Mutations in a nanobody designed against helicase DnaB

The target is helicase DnaB from Cyanobacteriota, possibly a single domain of it.

Target sequence: MQKRFGVHGPQPRLAQLLTEGLDQLEPLRSHTLTRLEELRPVILSESLRRRVNPMLVAAVLFDEMQHAKPGESHPIAAHSGLFSTLGPAQLGLGEMVHQGLLPADATPEQLEAARDALLDPEQNVTLLVGKFERLQKELELTTPLPPIASRSPHEAKALATLAYLHNGKLDYPARVLRYMQDPELHALLYGNRRKQLPPLI

Starting nanobody, numbered sequentially along the chain: EVQLVESGGGLVQPGGSLRLSCAASGGGIILLKLGWFRQAPGKEREFVAAIDRLKRTTAYADSVKGRFTISADNSKNTAYLQMNSLKPEDTAVYYCAKIRGSTPTDWGQGTLVTVSS

Folding the sequences together gives this model.
Amino acid sequence: MQKRFGVHGPQPRLAQLLTEGLDQLEPLRSHTLTRLEELRPVILSESLRRRVNPMLVAAVLFDEMQHAKPGESHPIAAHSGLFSTLGPAQLGLGEMVHQGLLPADATPEQLEAARDALLDPEQNVTLLVGKFERLQKELELTTPLPPIASRSPHEAKALATLAYLHNGKLDYPARVLRYMQDPELHALLYGNRRKQLPPLI
Amino acid sequence: EVQLVESGGGLVQPGGSLRLSCAASGGGIILLKLGWFRQAPGKEREFVAAIDRLKRTTAYADSVKGRFTISADNSKNTAYLQMNSLKPEDTAVYYCAKIRGSTPTDWGQGTLVTVSS
Repeated sequence: MQKRFGVHGPQPRLAQLLTEGLDQLEPLRSHTLTRLEELRPVILSESLRRRVNPMLVAAVLFDEMQHAKPGESHPIAAHSGLFSTLGPAQLGLGEMVHQGLLPADATPEQLEAARDALLDPEQNVTLLVGKFERLQKELELTTPLPPIASRSPHEAKALATLAYLHNGKLDYPARVLRYMQDPELHALLYGNRRKQLPPLI
Repeated sequence: EVQLVESGGGLVQPGGSLRLSCAASGGGIILLKLGWFRQAPGKEREFVAAIDRLKRTTAYADSVKGRFTISADNSKNTAYLQMNSLKPEDTAVYYCAKIRGSTPTDWGQGTLVTVSS
């Protein structure tokens, strides 16, 4: 019978070895996981409050930070206009307009302040969660809230749709869903961390 | 660096209304989270209301719930405090402040509100 769509449990080891890339480089991966751990409180609190899957948020952040271009987060380069997206989630000024935070005819001062907000990691993550909440509402999508990625093809398609709408690249949804299956990423969010977090469900 | 400028204070009779404004100056700003605080003569500064534009949440002190409304106007980069059904005990200097986490920073100069017959 057909396998469930989306992430549910670990991928086969051979398939993981065949898809290795920058996300497997130990110094980059370790640095990214450290940054994600610092963001864990905002990821969990905002995702649960706004009914967005925390693993989707973490997987998107992981991928975007692993594939960030050199210098993207430097303030001088960010304010130069060289990059259309900013911060750990790689969000654009357009998303701030969509969320009603930035007027469409923003002044240069408002644009500079908006770029500063996008560069703030916690505000950037909060905006990412707001993006997924907005998209879920506008498209009437229902995504799973448990610590796992999906329990059905319908839920997997919703997660893949949100991932696609964030980045627009054809291989992105599959990559994000694969990261949602990553045991280390899952443990970072939901692991037994000194008895301070209940199970997400 | 951001400077916040309050306006709209004044003298009003009990039961009246005022609308306070908090606007940025000195540079462009996105007012993502800010609050109103007040300080009556001889008293400590107390929380009144807060808005988090990013999270789309608001909070109010119990003493003003149902009478005061905090809002923001994206096109004007300005936050407002609508104060209705004013009482003499609302008399204070009202301050706007940027909030980081739960800690107010970057205060304005204040605007005086006097509720007196």

All structures and effects described here are unverified predictions from a structural model.

The first variant makes I29T in CDR1 and L54I in CDR2 of the starting design, the initial reference. Binder Ile29 only grazes target Gln110 and Ala113, while Leu54 packs against target Gln123, Thr126 and Leu127. Predicted affinity improves over the reference. Thr29 remains peripheral, but Ile54 keeps the packing and adds a backbone hydrogen bond to target Arg50. Binder Leu32 also gains contact with target Met96, and binder Arg53 with target Leu101. The loops may sit more snugly, though neither mutation can be credited alone. Both are carried forward.

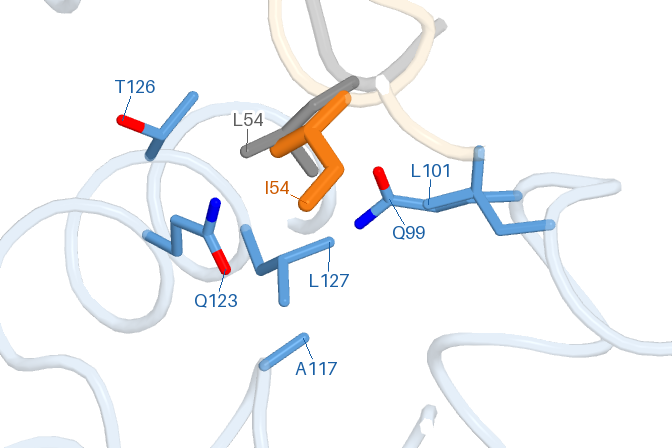
L54I near target Gln123, Thr126 and Leu127, with the old side chain gray, the new one orange and target residues blue. The close-ups each come from a single predicted structure, whose polar contacts are dashed; only those that persist from model to model count as bonds in the text.

Next is K55Y in CDR2. Binder Lys55 lies against target Glu46, and its backbone hydrogen-bonds to target Arg49. The modelled interface is far worse than that of the reference. No reliable binding pose emerges. A neutral, rigid ring is probably a poor substitute for a flexible positive side chain beside a glutamate. Lys55 stays.

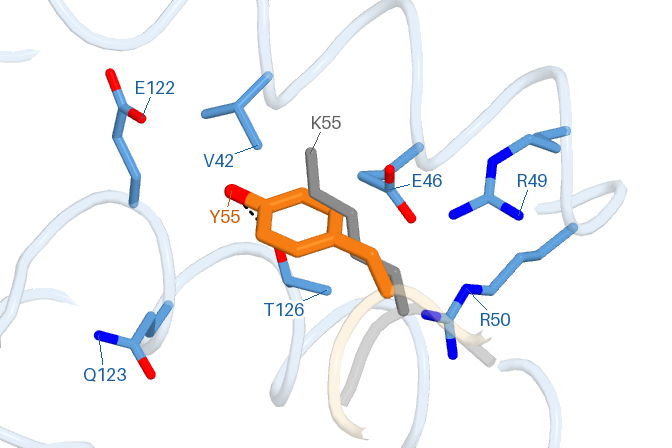
K55Y with target Glu46, Arg49 and Arg50.

I30L, R53S and R100K change one residue in each CDR. Binder Ile30 packs on target Leu102, Gln110, Ala113 and Ala114. Binder Arg53 rests on target Leu101 and hydrogen-bonds to the backbone of target Gly100, while binder Arg100 has no lasting contact. From what the model says, the combination likely enhances binding. Leu30 keeps the same partners, Ser53 merely brushes Leu101, and Lys100 still makes no steady contact. Binder Leu32 loses target Met96, and framework Asn74 loses its hydrogen bond to target Gly100. These contacts do not explain the gain. All three mutations enter the reference.

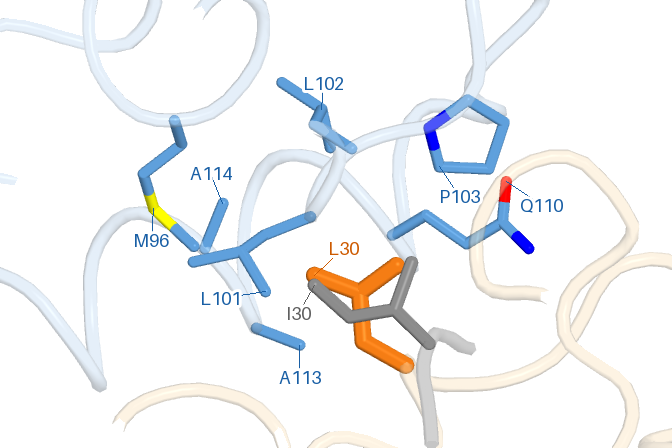
I30L among target Leu102, Gln110, Ala113 and Ala114.

L32K replaces the CDR1 leucine that packs on target Leu101. Computed affinity falls far below the reference. The model cannot place this variant with confidence. Burying a charged amine against a hydrophobic side chain costs its hydration, which is the likely problem. Leucine is retained.

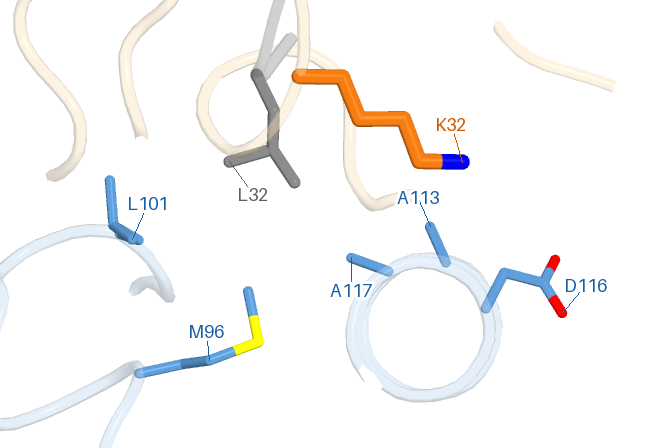
L32K laid onto the reference pose, near target Met96 and Leu101.

K55R changes the binder lysine that contacts target Glu46 and Arg49. The predicted interface is about as good as that of the reference. Arg55 forms a salt bridge with Glu46 and keeps the backbone bond to Arg49, but also brings its charge close to that arginine. Attraction and repulsion may roughly cancel. The reference keeps lysine.

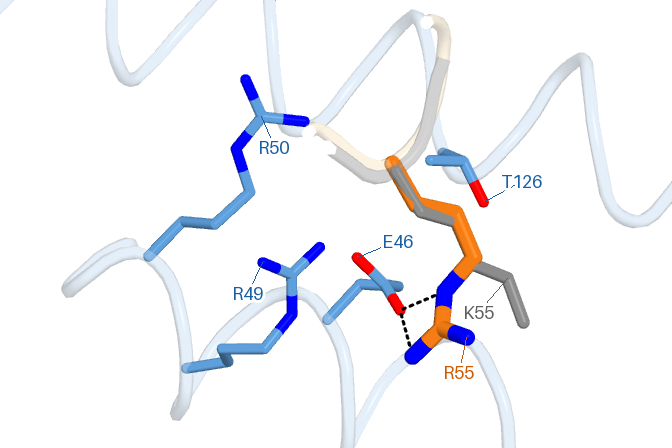
K55R with target Glu46, Arg49 and Arg50.

G28F, L30A and S53V are made together. Binder Gly28 lightly touches target Thr107, Glu109 and Gln110, Leu30 packs on target Leu102, Gln110, Ala113 and Ala114, and Ser53 skims target Leu101. According to the model, the set likely weakens binding greatly. There is no dependable pose to inspect. Alanine removes most of a well-packed side chain, and phenylalanine may crowd a place where glycine fits, but the individual effects cannot be separated. None is kept.

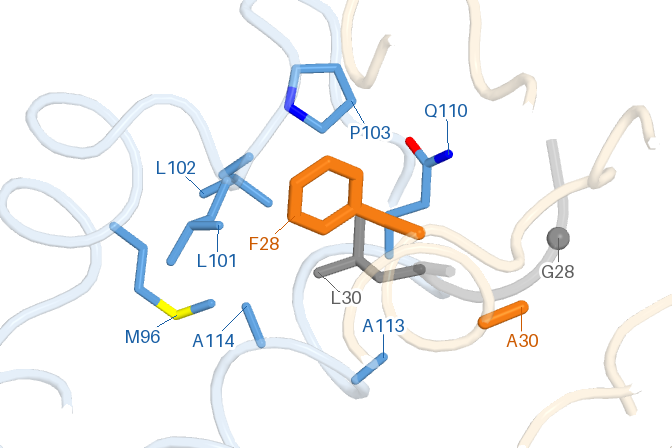
L30A and G28F laid onto the reference pose, with target Leu102, Gln110, Ala113 and Ala114.

K55N puts a short, neutral amide in place of the binder lysine beside target Glu46. Predicted affinity drops steeply from the reference. Asn55 preserves the backbone hydrogen bond to target Arg49 but no longer reaches Glu46. The backbone bond is evidently not enough, and the position seems to need length and positive charge, which lysine and arginine share. The mutation is dropped.

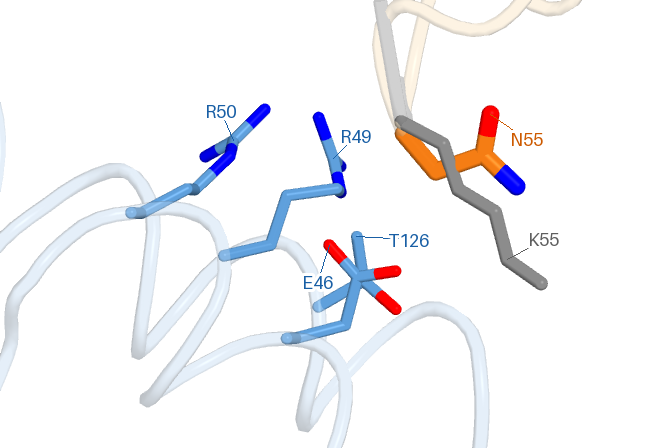
K55N near target Glu46 and Arg49.

The next variant pairs L30I with K55A. Binder Leu30 sits on target Leu102, Gln110, Ala113 and Ala114, and Lys55 meets target Glu46 and Arg49. The computed interface is much poorer than that of the reference. Ile30 loses Leu102, and Ala55 keeps only the backbone bond to Arg49. A new backbone-to-backbone hydrogen bond between binder Gly28 and target Gln110 does not compensate. Given the K55N result, losing Glu46 is a plausible cause, although L30I may contribute. The reference stands.

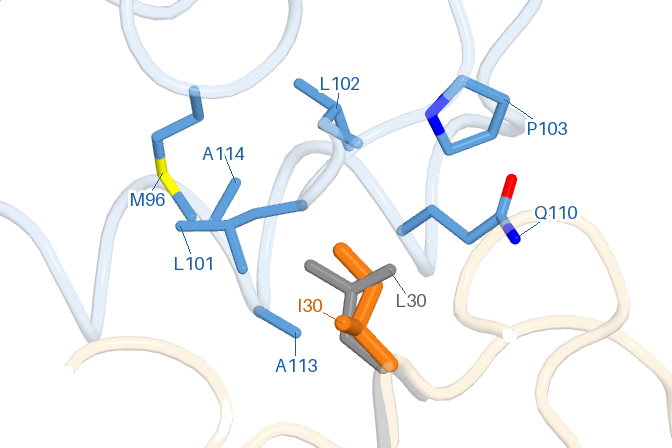
L30I beside target Leu102, Gln110, Ala113 and Ala114.

T29Y, L30P and R56F span CDR1 and CDR2. Binder Thr29 has only glancing contact with target Gln110 and Ala113, next to the closely packed Leu30. Binder Arg56 lies near the like charge of target Arg50 and, in this reference, forms a salt bridge with target Glu133. The model suggests that these mutations sharply diminish binding. It finds no convincing pose. Proline could distort CDR1, tyrosine could crowd it, and phenylalanine cannot make the salt bridge, so blame remains unassigned. All three are discarded.

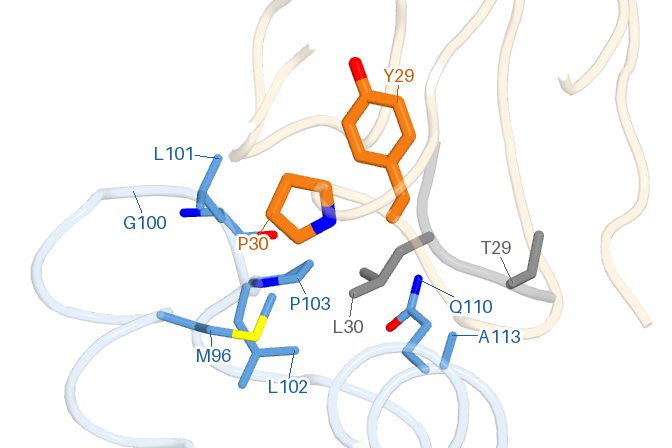
L30P and T29Y laid onto the reference pose, near target Leu102, Gln110 and Ala113.

L34V shortens a CDR1 residue that has no steady contact with the target. Modelled affinity rises above the reference. Val34 makes no steady contact either, but binder Thr29 gains a backbone hydrogen bond to target Gln110, while binder Leu30 loses target Ala113. The effect is presumably indirect, with the smaller side chain letting CDR1 settle differently. This variant becomes the reference.

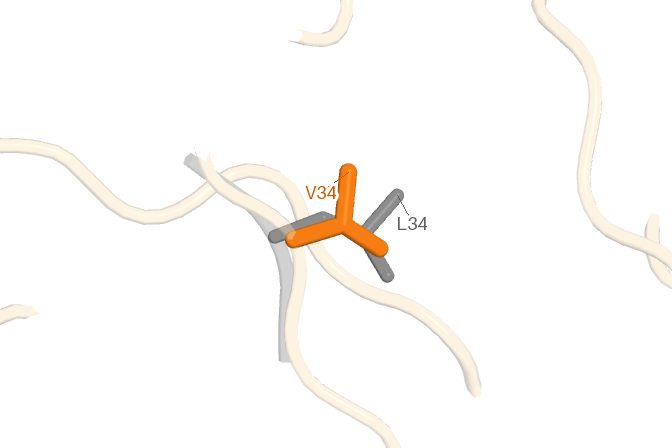
L34V, with no target residue close enough to be drawn.

L30F, S53T and I54A follow. Binder Leu30 now packs on target Leu102, Pro103 and Ala114, and Ser53 grazes target Leu101. Binder Ile54 covers target Gln123, Thr126 and Leu127, with a backbone bond to target Arg50. The predicted interface is far inferior to that of the reference. The pose is too uncertain to assign contacts. Phenylalanine may overfill one packing site while alanine leaves another empty, but neither change is tested alone. The set is not adopted.

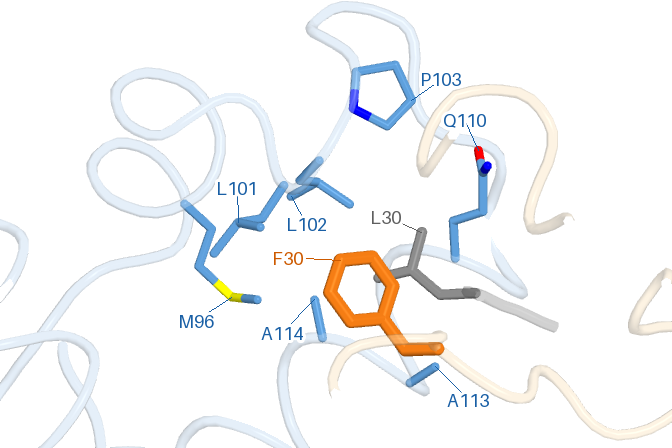
L30F with target Leu102, Pro103 and Ala114.

T29R alters the binder threonine whose backbone hydrogen-bonds to target Gln110. From what the model says, binding likely suffers a large loss. Arg29 barely reaches target Ala113, and the bond to Gln110 disappears, as does the one from the backbone of binder Gly27 to target Thr107. Binder Leu30 regains Ala113. The long, charged side chain probably shifts this stretch of CDR1 away from its hydrogen-bond partners. Threonine remains.

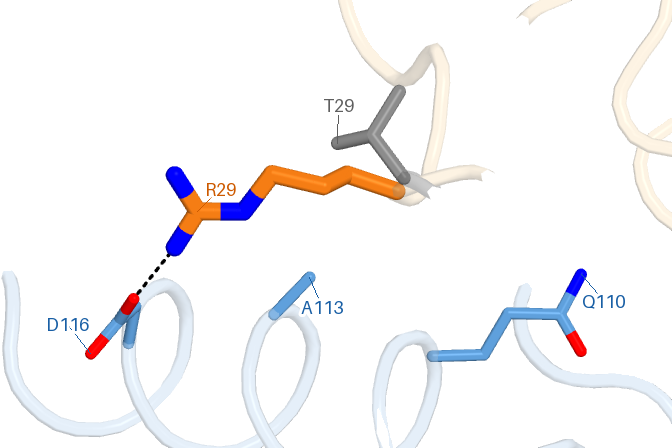
T29R near target Gln110, Ala113 and Asp116.

L32F enlarges the binder leucine that now packs on target Met96 and Leu101. Expected affinity declines from the reference. Phe32 keeps both partners and adds target Ala114 and Ala117, yet binder Thr29 loses its bond to target Gln110 and binder Leu30 loses target Leu102. The ring seems to win its extra contacts by displacing its neighbors. The predicted penalty is milder than with lysine earlier, consistent with a hydrophobic site of limited size. Leu32 stays.

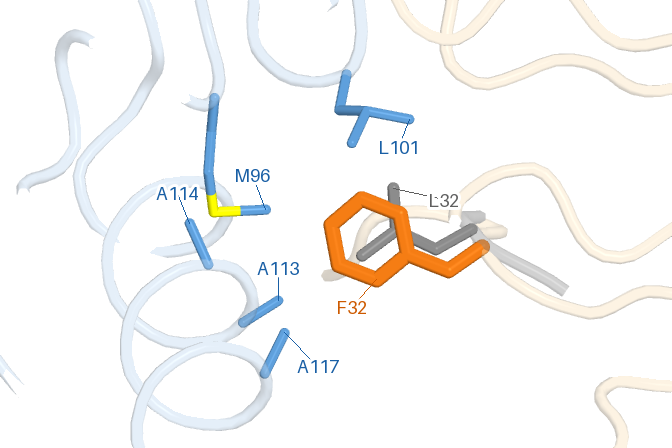
L32F among target Met96, Leu101, Ala114 and Ala117.

L30H exchanges the binder leucine on target Leu102, Pro103 and Ala114 for a polar ring. The modelled interface is much worse than that of the reference. His30 gives up those partners, instead touching target Ala113 and hydrogen-bonding to the backbone of target Leu101. Binder Arg56 gains a bond to the backbone of target Gln99, but binder Gly27 and Thr29 lose theirs to target Thr107 and Gln110. The new polar contacts apparently cannot repay the lost packing and loop anchoring. The reference is unchanged.

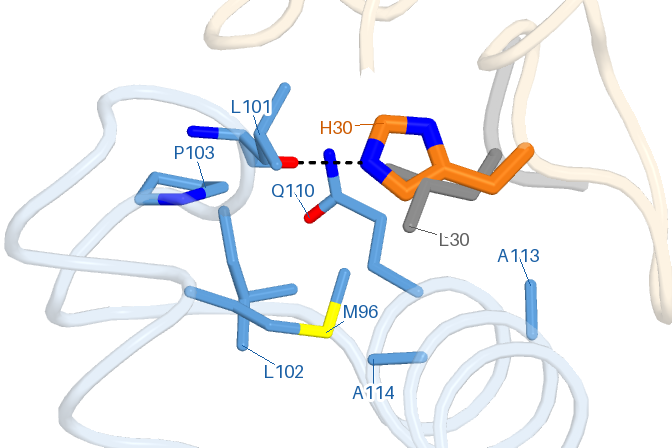
L30H with target Leu101, Leu102, Pro103, Ala113 and Ala114.

G27D, L32K and S53D introduce three charges. The backbone of binder Gly27 bonds to target Thr107, Leu32 packs on target Met96 and Leu101, and Ser53 lightly meets Leu101. The model indicates that binding is likely much weaker. No trustworthy pose is found. L32K behaved the same way alone and may be sufficient, which leaves the effect of the aspartates unknown. None is carried forward.

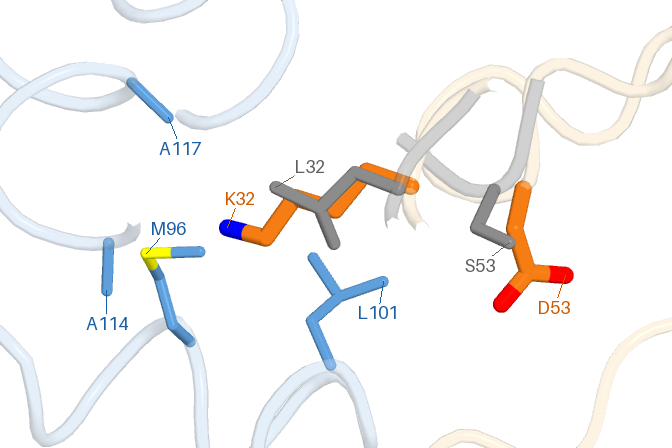
L32K and S53D laid onto the reference pose, near target Met96 and Leu101.

R56K changes the CDR2 arginine whose only steady interaction at this stage is its proximity to target Arg50. Predicted affinity shows no real departure from the reference. Lys56 places the same charge near Arg50, so any repulsion presumably persists. Arginine is retained.

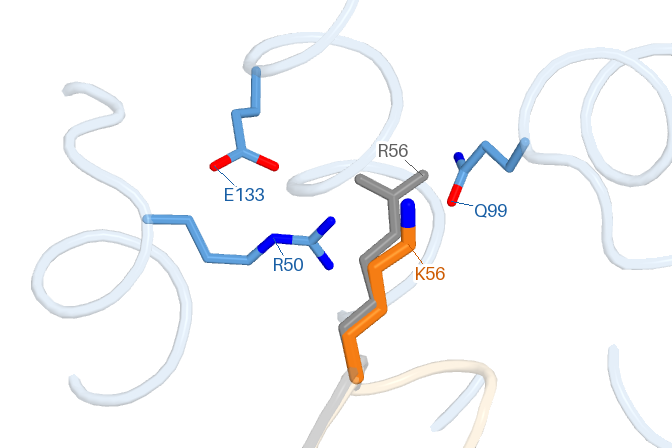
R56K with target Arg50, Gln99 and Glu133.

The best design overall is the L34V variant, which also carries I29T, I30L, R53S, L54I and R100K. It is predicted to bind far better than the starting design, with moderate confidence in the modelled interface.

Final sequence: EVQLVESGGGLVQPGGSLRLSCAASGGGTLLLKVGWFRQAPGKEREFVAAIDSIKRTTAYADSVKGRFTISADNSKNTAYLQMNSLKPEDTAVYYCAKIKGSTPTDWGQGTLVTVSS

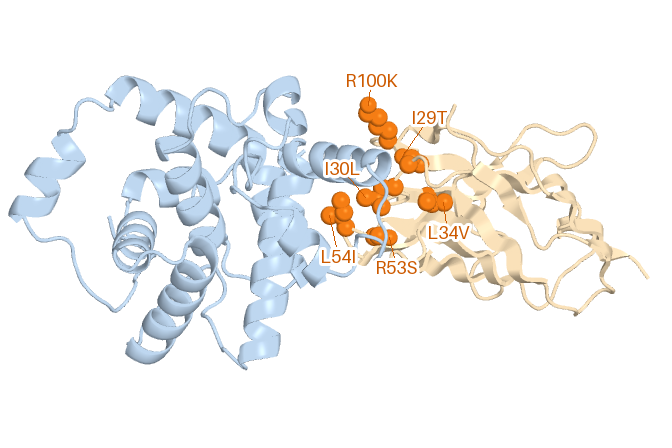
The final complex, with the target pale blue, the binder pale orange and side chains that differ from the start as orange spheres.

Against this target, the predictions favor medium-sized aliphatic side chains in CDR1: Leu30 on target Leu102, Pro103 and Ala114, and Leu32 on target Met96 and Leu101. Framework Asn74 also rests on Leu101. Binder Gly27 and the compact Thr29 hold the loop through backbone hydrogen bonds to target Thr107 and Gln110, and valine is preferred to leucine at binder position 34, away from the interface.

In CDR2, the favored design places a branched hydrophobic residue, Ile54, on target Gln123, Thr126 and Leu127, with its backbone bonded to target Arg50. Binder position 55 appears to need a long positive side chain, lysine or arginine, beside target Glu46. Either of these serves at binder position 56, despite the nearby target Arg50.

The model argues against arginine at binder position 29, histidine at 30, lysine or phenylalanine at 32, and neutral replacements at 55. It also gives no reason to chase extra contacts in CDR1 when they cost the loop its existing packing and backbone bonds.